The target is a diguanylate cyclase from an unclassified Pseudoalteromonas.

Target sequence: MLMLDVDHFKSVNDRAGHAIGDKVLIAIASTLNNCVRETDSVCRLGGEEFAVILPNIDKDGAEVTAEKIRTAIERTDIPEYTDIYGQVTTSIGIAKAEENETIDTVLTNADKALYLAKESGRNKSVLFIPQDS

Starting antibody Fv, numbered sequentially along each chain: VH: EVQLQESGPSLVKPSQTLSLTCSVTGDSISFGDWSWIRKFPGNKLEYMGYISDSGSTTYHPSLKSRISITRDTSKNQYYLQLNSVTTEDTATYYCARMNLDYWGQGTSVTVSS VL: DIVLTQSPATLSVTPGDSVSLSCRASQSISQYLHWYQQKSHESPRLLIKYATTLVSGIPSRFSGSGSGTDFTLSINSVETEDFGMYFCQQSRLLPWTFGGGTKLEIK

The two are predicted to dock like this:
């Protein structure tokens, strides 16, 4: 599972207004759908947050997919925004469901990894690594 | 075009506080994250920390007890304060946008009696 | 802390030569490695971001390669303006760290 957040999206709205901010989100959603397989699912969780469900993938494959998505979003041109203010980027948290883990646990782990991606400089993907217990 | 310019004293006495200003033009500091970096004699670079677009800060662990990064969005400036300096804090100090694509020209600071 | 080791410390070449500068990380940093040039009395200039992406406005003779722990900055046909210091920097984990640098100098 990937959880994505658009970096500095409040600044997008503050600079360019809500209408252009919506166009940015539409362009990002389109880019996400183009980066995934037919068996994958893209969900908008609200605001500037997205989730991608990757069935039948290992941790290495999930990291490759996350980096593909991150790069594709940075290369996405939104003429009313990117020509004026520069490229939009995303931060991505990655978590894999382990045996006997609930969907709620996987979501929480992906969200923790997303927080680390933002805190450590944004525009990156982070794989959740469980702390030793 | 984004431009950054450091300003402040070039000489500070040991145990005092080093205070530097970064003046930013060409973009608002409310949009993005803004960093301080220093280069010691001998070409060693150290990332000191940053202030985010929300005003939250993150600091190098070795400096956390004596560093402060603040901002004034109305002046489009952000600031470095380093307390209790020693001669080991002698360096060239740079401000930069967090992705390190735009840097100021640097200001040389000597800590000496 | 992630230690970045650059080699060689100094590289003496003639304009027109092609060179490679090495950066090795103490642990995997994926592609979160960036290259900077610093000439005398100037601030650092970002050349390559994310190991391989050439920054807009940087001459195409510069290129980056590698992932994980071993990274290379290559300069195809060095020009006189390329002499100076080169630093690698990782953004995988806080604190962000820089390599010790490689000095590129004229033979």
């Amino acid at each position: 599972m990937l959880m994505l957040d658009v970096d500095h999206f409040k600044s997008v709205n503050d600079r360019a207004g809500h209408a252009i901010g919506d166009k940015v989100l539409i362009a990002i959603a389109s880019t996400l759908n183009n980066c995934v397989r037919e068996t994958d699912s893209v969900c908008r969780l609200g605001g500037e947050e997205f989730a991608v469900i990757l069935p039948n993938i290992d941790k290495d494959g999930a990291e490759v997919t996350a980096e593909k998505i991150r790069t594709a979003i940075e290369r996405t041109d939104i003429p009313e925004y990117t020509d004026i203010y520069g490229q939009v980027t995303t931060s991505i948290g990655i978590a894999k469901a382990e045996e006997n883990e609930t969907i709620d646990t996987v979501l929480t782990n992906a969200d923790k990894a997303l927080y680390l991606a933002k805190e450590s400089g944004r525009n990156k993907s982070v794989l959740f690594i469980p702390q030793d217990s | 075009e984004v431009q950054l310019q450091e300003s402040g004293p070039s000489l500070v006495k040991p145990s005092q506080t080093l205070s530097l200003t970064c003046s930013v033009t060409g973009d608002s500091i409310s949009f993005g994250d803004w960093s301080w970096i220093r280069k010691f004699p001998g070409n060693k670079l150290e990332y000191m920390g940053y202030i985010s677009d929300s005003g939250s800060t993150t600091y190098h662990p070795s400096l956390k007890s004596r560093i402060s990064i603040t901002r004034d969005t109305s002046k489009n400036q952000y600031y470095l304060q380093l307390n209790s300096v020693t001669t080991e804090d002698t360096a060239t100090y740079y401000c930069a946008r967090m992705n390190l694509d735009y840097w100021g020209q640097g200001t040389s600071v000597t800590v000496s009696s | 802390d992630i230690v970045l080791t650059q080699s060689p410390a100094t590289l003496s070449v003639t304009p027109g030569d092609s060179v490679s500068l090495s950066c090795r990380a103490s642990q995997s940093i994926s592609q979160y490695l960036h290259w900077y040039q610093q000439k005398s009395h100037e601030s650092p200039r970002l050349l390559i971001k994310y190991a391989t992406t050439l920054v807009s406005g940087i001459p195409s003779r510069f290129s980056g390669s590698g992932s994980g722990t071993d990274f290379t900055l290559s300069i195809n046909s060095v020009e006189t303006e390329d002499f100076g210091m080169y630093f690698c920097q990782q953004s995988r984990l806080l604190p962000w760290t820089f390599g010790g640098g490689t000095k590129l100098e004229i033979k």

All structures and outcomes described here are computed predictions, and none has been confirmed by experiment.

## Mutant 1

Light Y50E/L94M is predicted to be helpful and becomes the incumbent. In CDR-L2, Tyr50 lies against target Arg70 and hydrogen-bonds to target Asn123, whereas Glu50 forms a salt bridge with Arg70. This pairing may outweigh the nearby like charge of target Glu74, which loses its bridge to light Lys49. Met94 preserves the leucine's packing on target Ser120, while light Tyr32 gains contact with target Arg70 and light Leu93 with target Leu116.

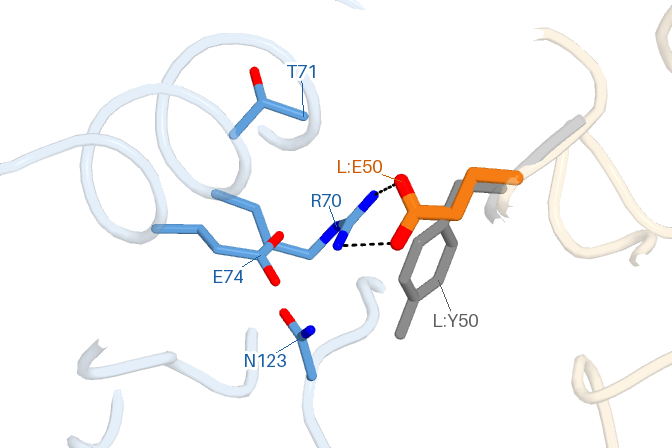
Light Y50E beside target Arg70, Glu74 and Asn123, with the old side chain gray, the new one orange and the target blue. These views use one predicted model apiece and draw its polar contacts as dashes; the text follows the consensus of the predictions, so the two can differ.

## Mutant 2

Heavy F31Y with light Y32D comes out far behind in the prediction. Heavy Tyr31 keeps the phenylalanine's packing on target Ser11 and Arg15, so suspicion falls on the light swap. In CDR-L1, Tyr32 reaches target Glu67, Arg70, Lys124 and the Ser125 backbone. The short aspartate holds none of these and may be repelled by Glu67.

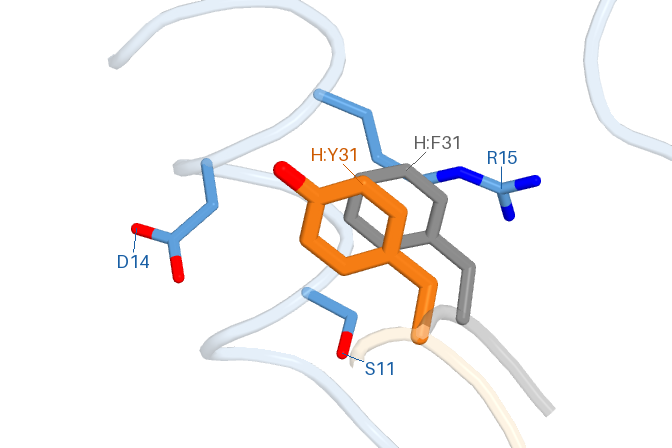
Heavy F31Y with target Ser11, Asp14 and Arg15.

## Mutant 3

Heavy F31Y/D53N with light Y32R/L93V is predicted to destabilize the complex severely. No reliable binding arrangement emerges, so the new contacts cannot be read. Losing light Tyr32 again is a plausible cause, but the swaps also alter heavy Asp53, which hydrogen-bonds to target His8 and Ser11, and shorten light Leu93.

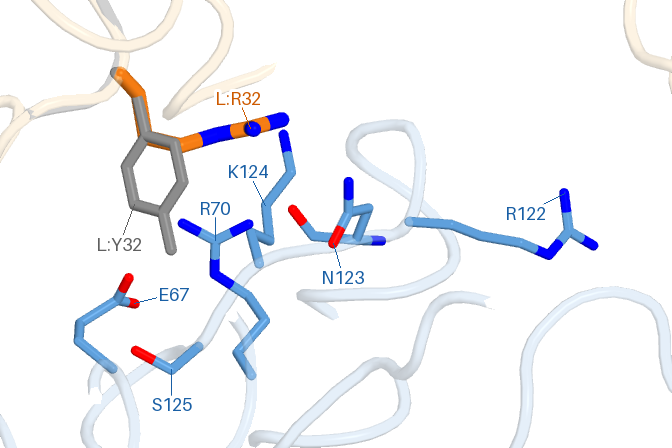
Light Y32R laid onto the earlier design's pose, near target Glu67, Arg70, Lys124 and Ser125.

## Mutant 4

Heavy S52E with light E50W is expected to reduce affinity. Heavy Glu52 turns a marginal contact with target Arg122 into a salt bridge. Light Trp50, however, replaces the bridge to target Arg70 with packing on Arg70 and Asn123, and light Tyr32 loses its hold on that arginine. Arg70 seems better served by a carboxylate than by a ring.

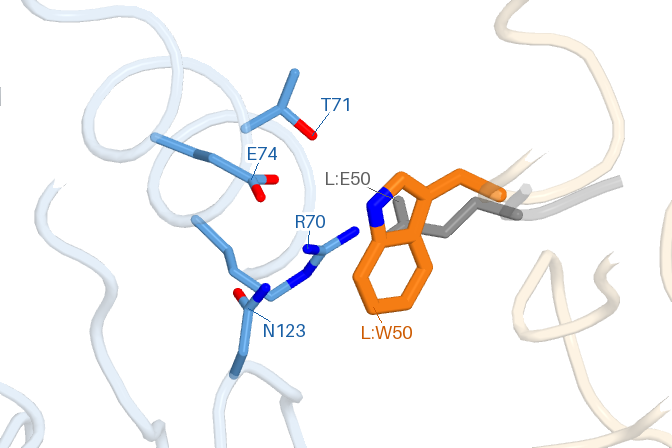
Light E50W with target Arg70, Glu74 and Asn123.

## Mutant 5

Heavy D33N with light S91T is predicted to be harmful. In CDR-H1, Asp33 forms a salt bridge with target Arg122 and a hydrogen bond with target His8, and the neutral asparagine keeps neither. Light Thr91 retains the serine's backbone bond to target Lys124, making the lost charge the likelier explanation.

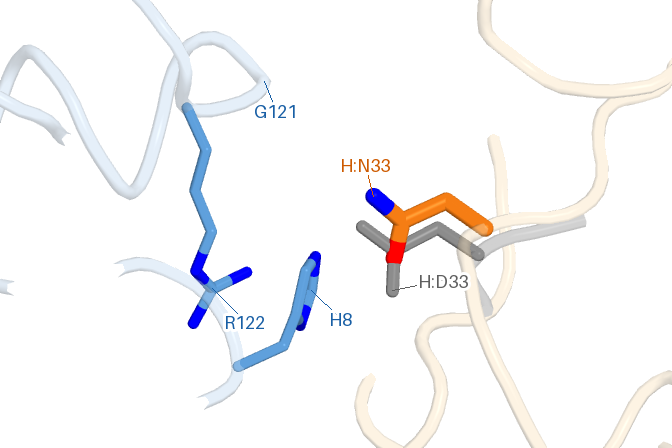
Heavy D33N with target His8, Gly121 and Arg122.

## Mutant 6

The prediction also places heavy D33S/Y50Q behind the incumbent. Ser33 only grazes target His8 and Arg122, while heavy position 50 contacts the target only marginally as either tyrosine or glutamine. A second neutral replacement thus suggests that position 33 needs its acid.

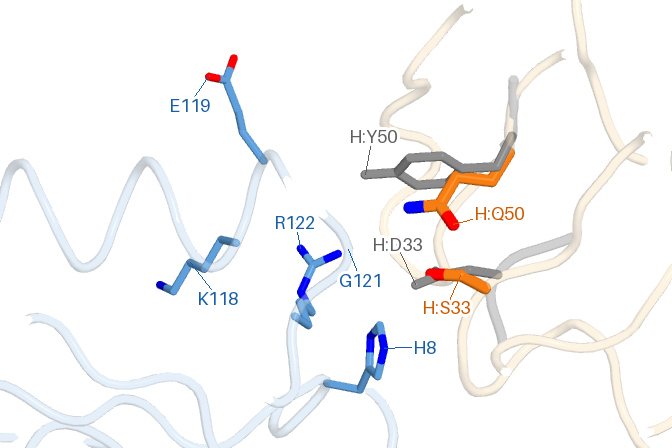
Heavy D33S/Y50Q with target His8, Lys118, Glu119, Gly121 and Arg122.

## Mutant 7

Heavy F31Y with light S30K/Q31I/R92S comes out ahead in the prediction and is carried forward. Light Ser30 has no lasting contact, but the long, positive Lys30 reaches target Glu63 in a salt bridge and hydrogen-bonds to target Ser125. This probably offsets light Ile31 giving up the glutamine's bond to target Glu67, although no swap is isolated. Light position 92 stays peripheral, and heavy Tyr31 packs much as phenylalanine does.

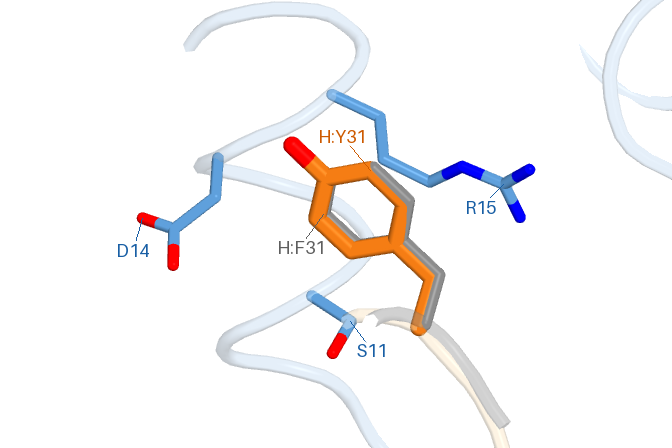
Heavy F31Y beside target Ser11, Asp14 and Arg15.

## Mutant 8

Heavy D27Q with light Y32F is predicted to be very harmful, and the model finds no dependable pose. Glutamine removes the charge that pairs heavy Asp27 with target Arg15. Phenylalanine keeps the ring at light 32 but lacks the hydroxyl suited to bonding with target Glu67 and the Ser125 backbone. Either loss could be responsible.

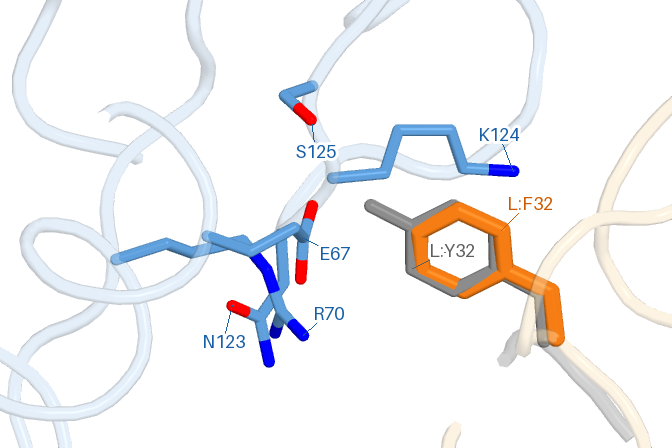
Light Y32F with target Glu67, Arg70, Lys124 and Ser125.

## Mutant 9

Heavy D53Y with light S92K is predicted to destabilize the complex. In CDR-H2, Tyr53 still rests against target His8 but forfeits the aspartate's hydrogen bonds to His8 and Ser11. Light Lys92 is as loosely engaged as serine, so those bonds offer the clearer explanation.

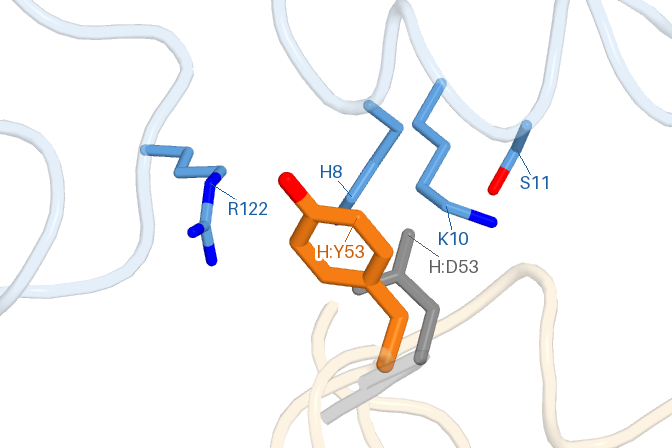
Heavy D53Y with target His8, Ser11 and Arg122.

## Mutant 10

With heavy Y31F and light S92K, affinity is expected to fall. Heavy Phe31 retains the ring's packing and adds target Asp14, while light Lys92 gains a backbone bond to target Lys124. These contacts do not explain the decline, though placing a positive charge near Lys124 may carry a cost.

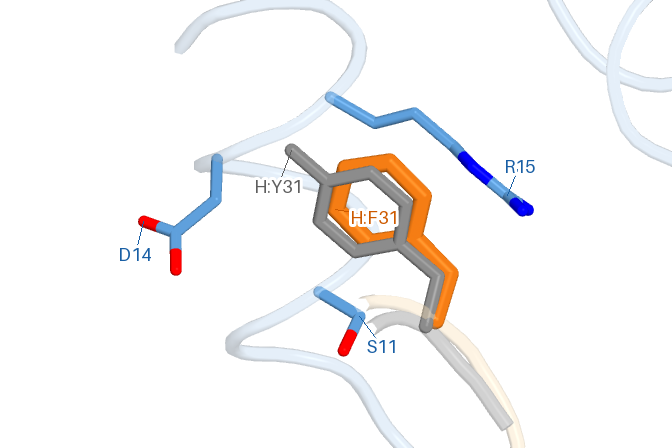
Heavy Y31F with target Ser11, Asp14 and Arg15.

## Mutant 11

Heavy S30A with light S92Y is expected to enhance affinity, and this mutant replaces the incumbent. Heavy position 30 merely brushes target Ser11 before and after. In CDR-L3, Tyr92 engages a target strand that serine scarcely reaches, laying its ring on Val126 and bonding through its backbone to Lys124. Light Tyr32 and Leu93 recover contacts, and light Met94 adds a backbone bond to target Ser120. Covering the hydrophobic valine plausibly steadies the loop.

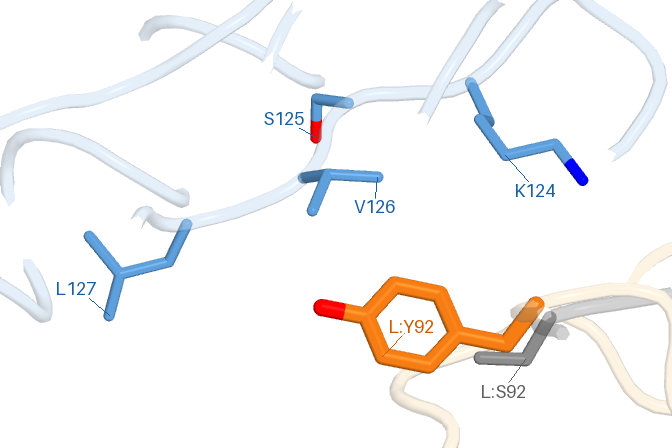
Light S92Y with target Lys124, Ser125, Val126 and Leu127.

## Mutant 12

Heavy Y31S with light K30H comes out behind in the prediction. Heavy Ser31 trades the ring's packing for a hydrogen bond to target Arg15. Light His30, shorter than lysine and mostly neutral, hydrogen-bonds to target Glu63 but loses the salt bridge and the bonds to target Ser125. Both swaps may contribute.

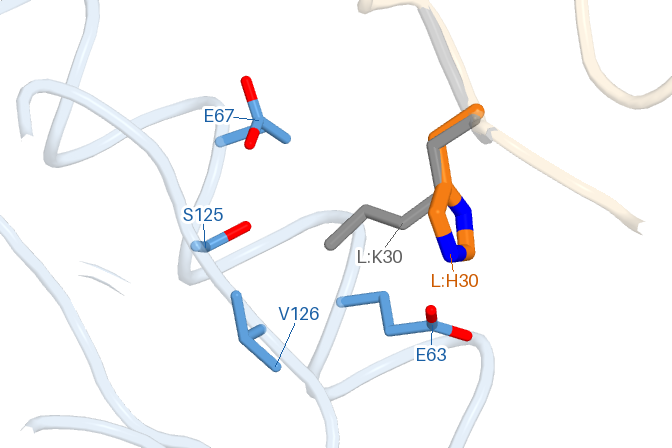
Light K30H with target Glu63, Glu67 and Ser125.

## Mutant 13

Heavy Y31D/D53Y is predicted to be harmful. Asp31 looks well matched, replacing the ring with a salt bridge to target Arg15 and a hydrogen bond to target Ser11. Tyr53 packs against target His8 and Arg122 but again sacrifices the aspartate's hydrogen bonds, which may cost more than Asp31 supplies.

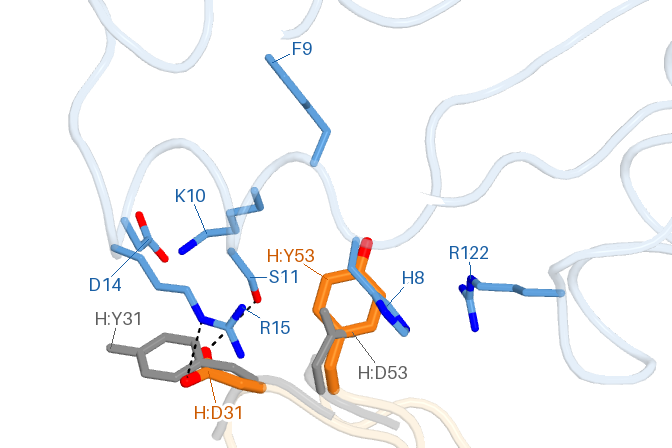
Heavy Y31D/D53Y with target His8, Ser11, Arg15 and Arg122.

## Mutant 14

Light Y92R/L93A is expected to reduce affinity. Arg92 gives up the tyrosine's packing on target Val126 and its backbone bond to target Lys124, while Ala93 is too short to reach target Leu116. Light Tyr32 also loses target Arg70. The result suggests that this part of CDR-L3 benefits from bulky, uncharged side chains.

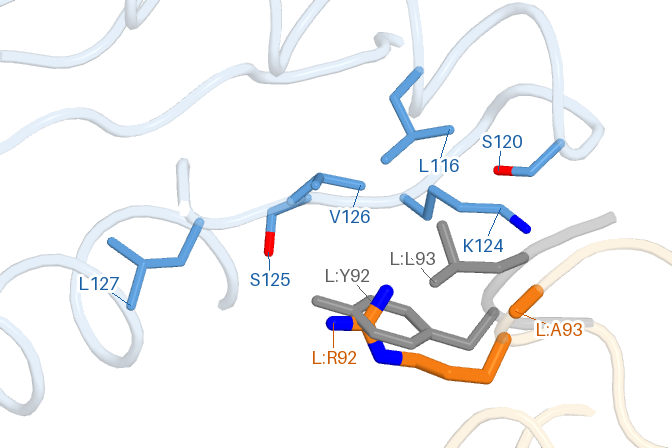
Light Y92R/L93A with target Leu116, Ser120, Lys124 and Val126.

## Mutant 15

Heavy Y31E/D33W with light K30H/W96K falls far behind in the prediction, and its placement on the target is uncertain. The swaps remove the charged partners of target Arg122 and Glu63, along with the rings that meet target Arg15 and Ser120. Their separate effects cannot be resolved.

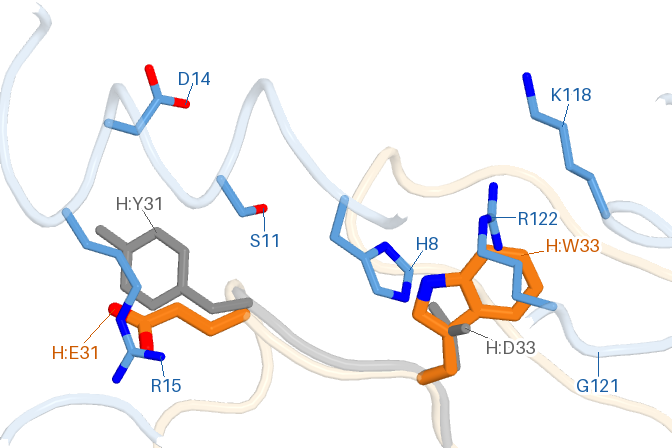
Heavy Y31E/D33W laid onto the earlier design's pose, near target His8, Ser11, Arg15 and Arg122.

## Mutant 16

Heavy A30L with light L93N is predicted to destabilize the complex. Heavy Leu30 stays at the margin of target Ser11, as alanine does. Polar light Asn93 abandons the leucine's contact with target Leu116, and light Lys30 and Met94 each lose a hydrogen bond. The missing hydrophobic contact is the more likely cause.

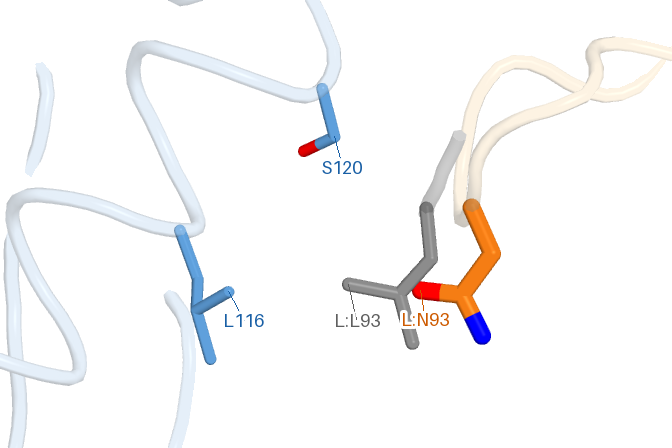
Light L93N with target Leu116 and Ser120.

## The final design and the target's preferences

Mutant 11 is the best design overall and is predicted to bind far better than the start. It carries heavy S30A/F31Y and light S30K/Q31I/Y50E/R92Y/L94M.

Final sequence: VH: EVQLQESGPSLVKPSQTLSLTCSVTGDSIAYGDWSWIRKFPGNKLEYMGYISDSGSTTYHPSLKSRISITRDTSKNQYYLQLNSVTTEDTATYYCARMNLDYWGQGTSVTVSS VL: DIVLTQSPATLSVTPGDSVSLSCRASQSIKIYLHWYQQKSHESPRLLIKEATTLVSGIPSRFSGSGSGTDFTLSINSVETEDFGMYFCQQSYLMPWTFGGGTKLEIK

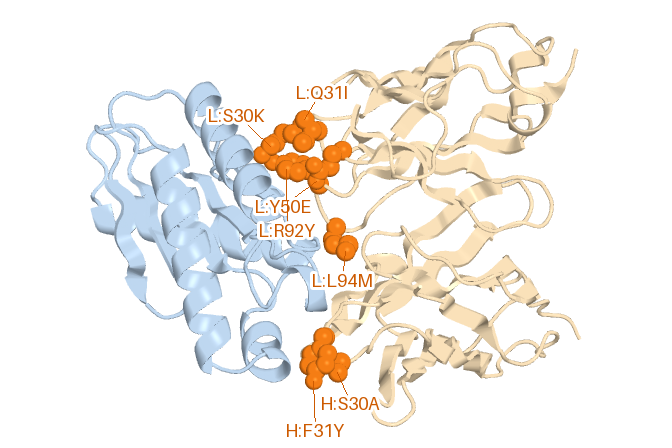
The final complex, with the target pale blue, the binder pale orange and side chains that differ from the start as orange spheres.

Because every mutant combines swaps, individual preferences remain inferences. The predictions favor complementary charges at three sites: heavy Asp33 against target Arg122, light Glu50 against target Arg70, and light Lys30 against target Glu63. They also favor tyrosine at light 32, whose every replacement accompanies a large predicted loss, and a small hydrogen-bond acceptor, aspartate, at heavy 53.

Around this polar core, the preferred packing comes from a ring at heavy 31 on target Ser11 and Arg15, light Tyr92 on target Val126, light Leu93 on target Leu116, and light Met94 and Trp96 on target Ser120. The predictions argue against neutralizing heavy 33, putting tyrosine at heavy 53, introducing a positive charge at light 92, or making light 93 small or polar. A new salt bridge offers no assurance of a gain when established contacts are lost alongside it.